Researcher: Any binder must displace water from this site's mix of greasy and polar side chains, and give the polar groups it buries new partners. The target is a HIT domain-containing protein from Alphaproteobacteria.

Its sequence is: MTKITLNQSLSNNNIDFIDPKLINDCFYVAELELSVVLLMNDCNYPWLILVPRFGQAYDLTDLDYIKQRVLLEEINLCGEFLKENFQVDKLNIASLGNVVKQLHVHVIARSTTDLTFPKPVWGNSTAKPYQANIANKIISDFKEFIKNKIKSNG

The starting minibinder is: MKLTEEEKKEFKKEFKELIKKRFGGNNYSYTVELDGEKVIYTLEVDDDDVDDEETLEEQFEFLLNGFIAELAKKQ

Here is the predicted structure of the unmutated complex.
Amino acid sequence: MTKITLNQSLSNNNIDFIDPKLINDCFYVAELELSVVLLMNDCNYPWLILVPRFGQAYDLTDLDYIKQRVLLEEINLCGEFLKENFQVDKLNIASLGNVVKQLHVHVIARSTTDLTFPKPVWGNSTAKPYQANIANKIISDFKEFIKNKIKSNG
Amino acid sequence: MKLTEEEKKEFKKEFKELIKKRFGGNNYSYTVELDGEKVIYTLEVDDDDVDDEETLEEQFEFLLNGFIAELAKKQ
């Protein structure tokens, strides 16, 4: 039996930038230069979400060119991770925002054998929660992937 | 944020459901206390096979911070 005790005071001195619906639906993965990376809690699809830490951005066009370039690089990084770790016949990359207005970009690994191919993931299935150890493995693999990319660039 | 005792009870109830949805589980215990403008929490994990306790801490803090932010908007 192992006990881990955390005792800290949480004070929201900074603006919390992540919409509660995203928090409720996703696991936290990592922070990149611009974005927080989340994992959608639906084990039917390997599905990452990038949430730029930039005020109250709603659409991609709210970002200046420099931030748009950084976001594109982060999208590519997420796509590379997915291709290395899952069967990927196609990436679906989208920003919708009709429900969660805060800017967020989906990067989804699709395969011809996934639950709903060739239909989009939205509106065609019910989310199936990850087992915690499986989600934690994906998160750990992503952190290691990022660490290795930083080393190879340095 | 100042909450009535009734609001604190509802906060704890709603957060408990969120934690149960995310972690399922049975292999942890936690406390969350509201003390004036601060939220104080303790997380204990009763599992010999916790492979990544840092990740568990990050997930708990992620959920708690989001819940606090939503509550603060209602004030």

Modeller: All structures and all gains, losses and ties here are computed estimates, not measurements. The starting binder has no reliable placement on the target. Each design is compared with the template, the best so far.

Researcher: What about threonine in place of Glu57 and asparagine in place of Glu58, in the binder's second helix?

Modeller: Predicted binding is about the same. Removing both negative charges leaves the placement uncertain, and the template stays.

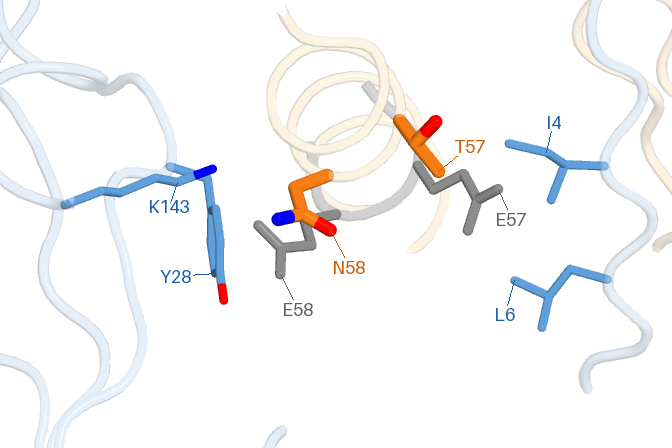
Thr57 and Asn58 near target Ile4, Leu6, Tyr28 and Lys143, with old side chains gray, new ones orange and target residues blue. Here and below, any dashes link polar atoms that lie close in one sampled model; the discussion ignores those that don't recur across predictions.

Researcher: Proline in place of Glu44, in the second strand?

Modeller: It underperforms in silico. Proline lacks the backbone NH used in strand pairing, a possible cause, but neither version docks reliably.

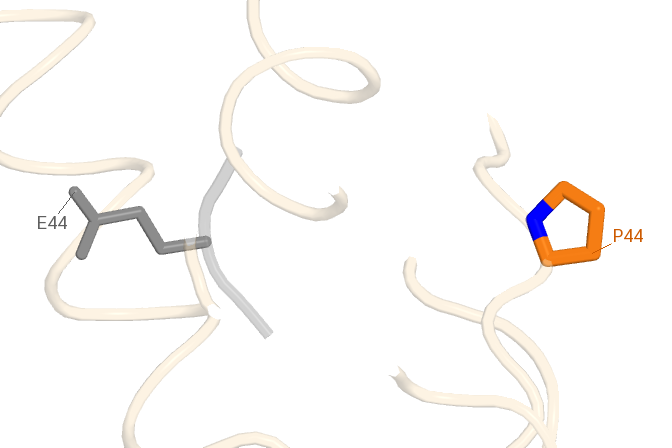
Proline at 44, with the old binder laid onto the new pose and no target residue close enough to draw.

Researcher: Tryptophan in place of Leu63, in the second helix?

Modeller: The modelled interface is essentially unchanged. The larger ring brings no dependable docking and is not kept.

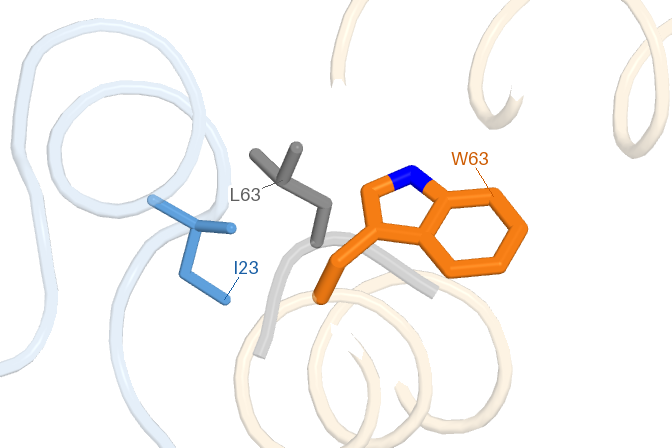
Tryptophan at 63 near target Ile23.

Researcher: Leucine in place of Phe62 and methionine in place of Glu70, on that helix?

Modeller: The pair is predicted to bind more weakly. With placement still unresolved, neither contacts nor individual effects can be assigned.

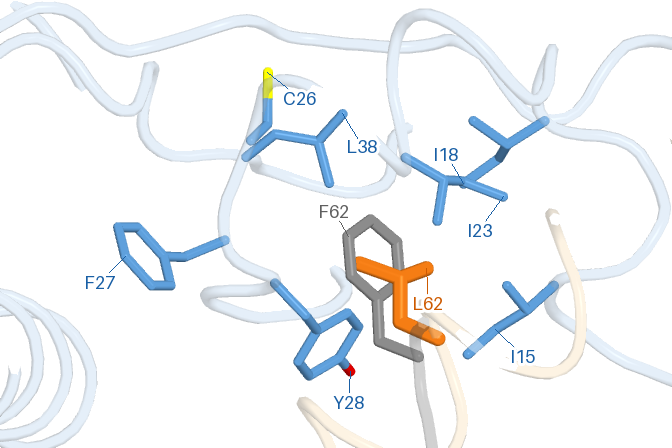
Leucine at 62 among target residues including Ile18, Ile23, Tyr28 and Leu38.

Researcher: Alanine in place of Phe62, alone?

Modeller: This also underperforms in silico. Both designs lacking the ring fare worse, suggesting that its bulk matters, though no trustworthy pose shows how.

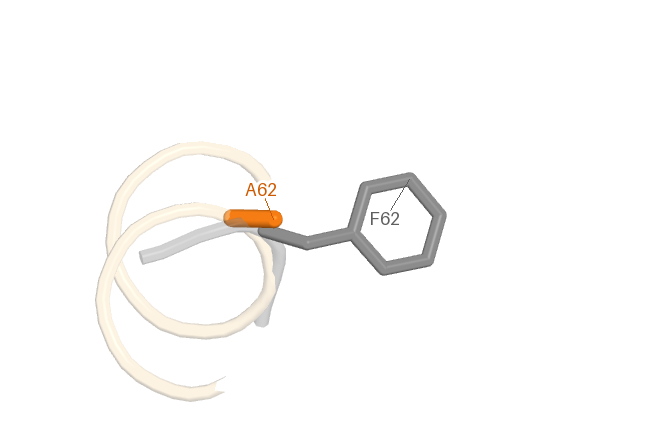
Alanine at 62, with the old binder laid onto the new pose and no target residue within drawing range.

Researcher: Asparagine in place of Arg22, in the first helix?

Modeller: The modelled interface deteriorates. A long cationic side chain becomes short and neutral, but there are no reliable contacts to explain the loss.

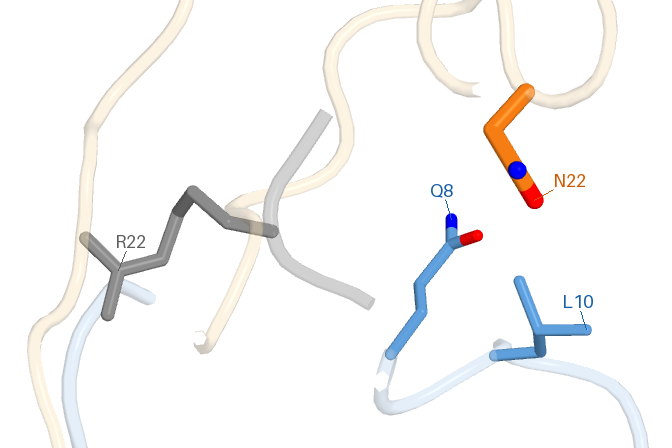
Asparagine at 22 with target Gln8 and Leu10, the old binder laid onto the new pose.

Researcher: Phenylalanine in place of Glu70?

Modeller: It is predicted to bind more tightly and becomes the template. The binder now takes a definite position, with the ring against target Phe17 and Pro20. That nonpolar contact plausibly helps it settle.

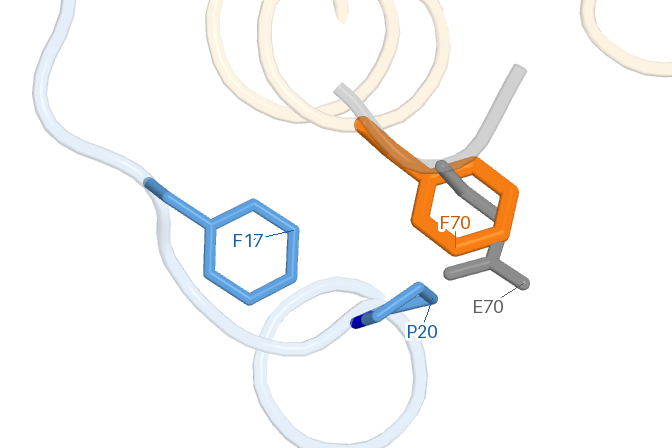
Phenylalanine at 70 beside target Phe17 and Pro20.

Researcher: Glutamate in place of Val39, in the second strand?

Modeller: The modelled interface deteriorates sharply, and docking becomes uncertain again. In the template, Val39 makes a backbone hydrogen bond with target Gln8 and rests against target Leu10. A charge probably suits that greasy spot poorly.

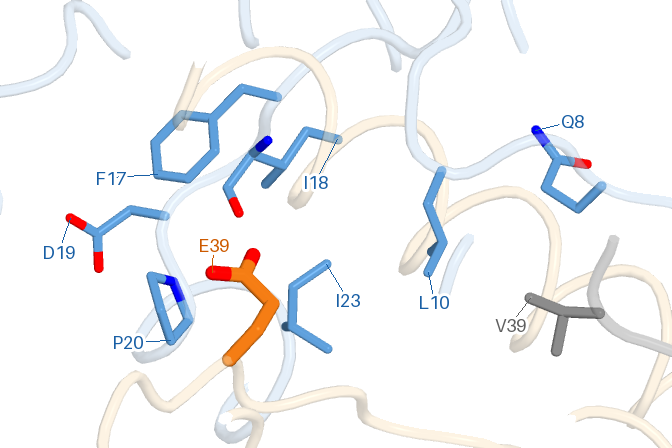
Glutamate at 39, laid onto the earlier pose, near target Gln8, Leu10, Phe17 and Ile18.

Researcher: Asparagine in place of both Gln59 and Phe67, in the second helix?

Modeller: The design outperforms the template in silico, and both replacements carry forward. Like glutamine, Asn59 touches target Phe27 and Tyr28 and hydrogen-bonds to the latter's backbone. Phe67 has no steady partner, whereas Asn67 hydrogen-bonds to target Asn24. Other contacts shift too, with binder Thr55 now bonding to target Lys143, so neither replacement gets sole credit.

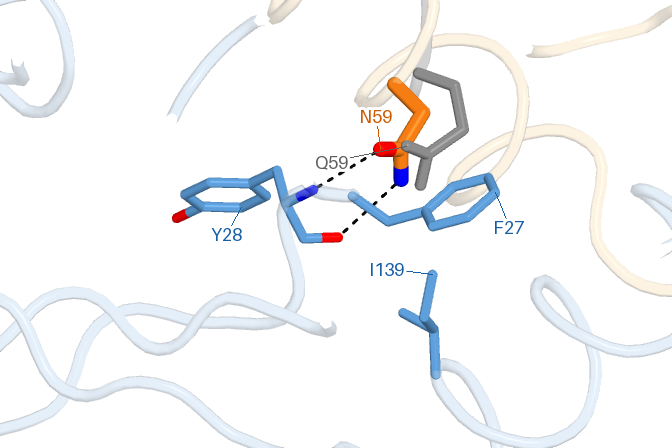
Asparagine at 59 with target Phe27, Tyr28 and Ile139.

Researcher: Threonine in place of Glu61, in the same helix?

Modeller: It is predicted to bind far more weakly, with no dependable pose. Glu61 lies against target Leu6. Shorter, branched threonine may lose that reach or unsettle the helix.

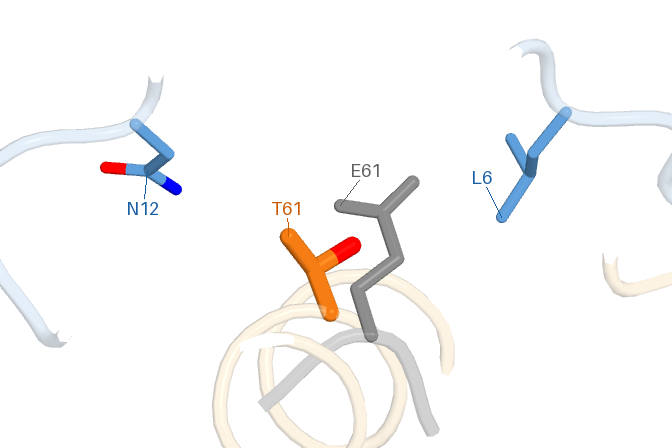
Threonine at 61, laid onto the earlier pose, with target Leu6 and Asn12.

Researcher: Alanine in place of Tyr41, in the second strand?

Modeller: The modelled interface improves, giving a new template. Tyrosine leans on target Leu6, whereas alanine forms a backbone hydrogen bond with it. Removing the ring may let the two strands pair more closely, although contacts elsewhere also come and go.

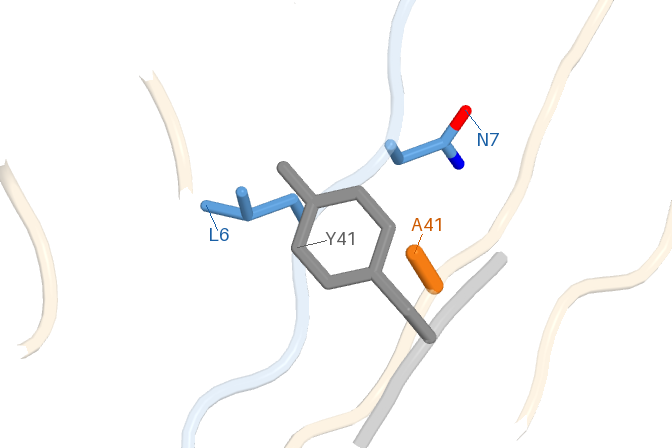
Alanine at 41 beside target Leu6 and Asn7.

Researcher: Phenylalanine in place of Gly66, in the second helix?

Modeller: It underperforms badly in silico. Glycine only grazes target Ile23, while the ring presses against it and target Pro20. However, binder Leu18 loses target Ile23, and binder Lys21 loses its salt bridge to target Asp25. The added bulk may wedge the surfaces apart.

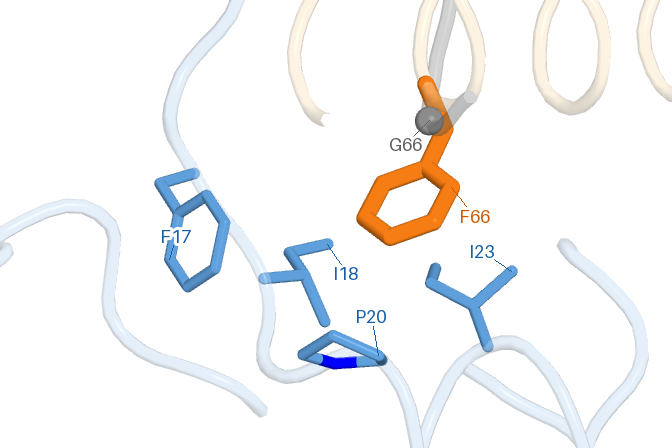
Phenylalanine at 66 with target Phe17, Ile18, Pro20 and Ile23.

Researcher: Leucine in place of Asn26, in a loop, with glutamate back in place of Phe70?

Modeller: This design is predicted to bind more tightly and becomes the template. Leucine settles against target Ala132, which asparagine scarcely reaches, and Glu70 keeps the ring's contact with target Pro20. Binder Asp52 and Glu54 gain salt bridges to target Lys143, while binder Lys21 loses its bridge. The replacements' shares cannot be separated, but the ring at 70 is evidently dispensable here.

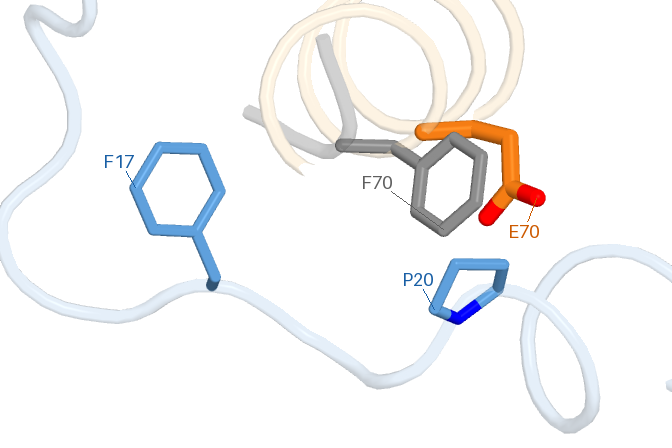
Glutamate at 70 with target Phe17 and Pro20.

Researcher: Tyrosine in place of Glu37, in the loop before the second strand?

Modeller: The modelled interface deteriorates. The backbone hydrogen bond with target Leu10 survives, but glutamate's bond to target Ser11 disappears, as does binder Glu54's salt bridge. Those losses seem to outweigh new contacts elsewhere.

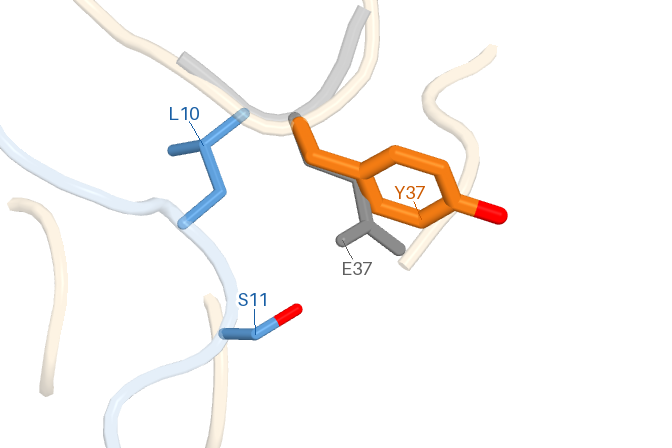
Tyrosine at 37 beside target Leu10 and Ser11.

Researcher: Isoleucine in place of Leu56 and proline in place of Glu61, both in the second helix?

Modeller: Together they are predicted to bind much more weakly. Position 56 brushes target Ile4 either way, with isoleucine also grazing target Asn136. Proline still touches target Leu6 but lacks the hydrogen bond glutamate makes to target Gln8 in this template. Binder Asp47 also loses its bonds to the backbone of target Met1 and Thr2. Helix distortion by proline is plausible, though not isolated.

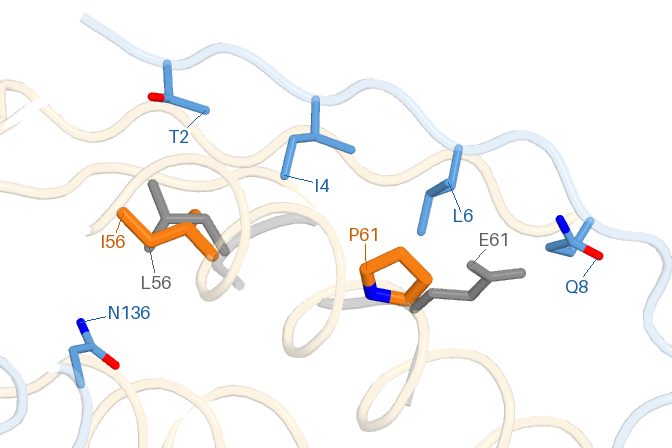
Ile56 and Pro61 with target Thr2, Ile4, Leu6, Gln8 and Asn136.

Researcher: Tyrosine in place of Asn59?

Modeller: It underperforms heavily in silico. Asparagine nestles against target Tyr28 and bonds to its backbone. Either amide, glutamine or asparagine, can do that, whereas the bulky ring probably cannot fit in the same way.

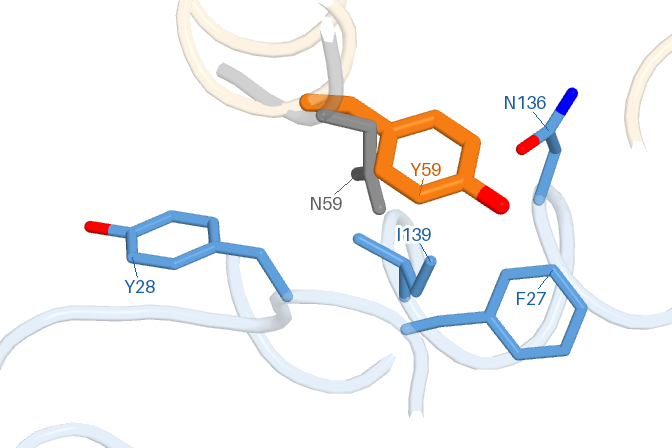
Tyrosine at 59 with target Phe27, Tyr28, Asn136 and Ile139.

Researcher: Glutamine in place of Arg22 and tyrosine in place of Val39?

Modeller: The modelled interface deteriorates severely, leaving no credible placement. In the template, Arg22 lies against target Phe27 and hydrogen-bonds to target Asn136, while Val39 pairs with target Gln8 and touches target Leu10. Lost reach at 22 or crowding at 39 could be responsible.

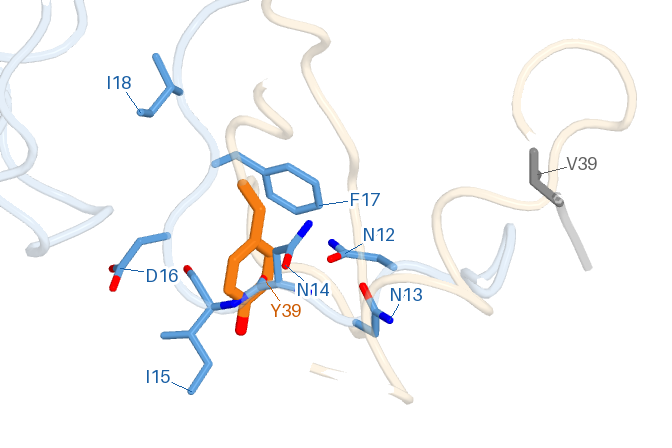
Tyrosine at 39, laid onto the earlier pose, with target residues Asn12 through Ile18.

Researcher: Which design is best overall?

Modeller: The current template, which far outperforms the start in silico and has a confidently modelled interface. It differs from the start by Leu26, Ala41, Asn59 and Asn67.

Its sequence is: MKLTEEEKKEFKKEFKELIKKRFGGLNYSYTVELDGEKVIATLEVDDDDVDDEETLEENFEFLLNGNIAELAKKQ

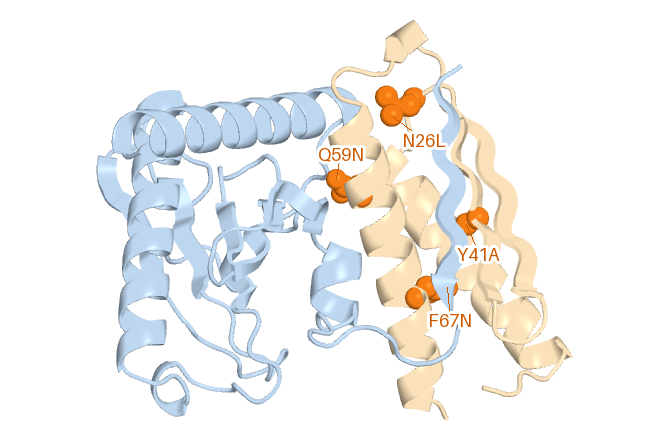
The final complex, target pale blue and binder pale orange, with side chains that differ from the start as orange spheres.

Researcher: What does this target want from a binder?

Modeller: The predictions favor a paired strand with a helix alongside. Binder residues 37, 39, 41, 43 and 45 make backbone hydrogen bonds with target Leu10, Gln8, Leu6, Ile4 and Thr2, respectively. They favor glutamate at 37, a compact hydrophobic side chain at 39 and a small one at 41.

On the helix, the favored binder has a small amide at 59 for the backbone of target Tyr28, and glutamate at 61 for target Leu6 and Gln8. Its Phe62 sits among target Ile18, Ile23, Tyr28 and Leu38. Acidic side chains at 52, 54 and 58 meet target Lys143, while binder Arg22 and Leu26 reach target Asn136 and Ala132.

The predictions argue against charge at 39, large rings at 37, 41, 59 or 66, shortening 22, 61 or 62, and proline within the strand or, less certainly, the helix.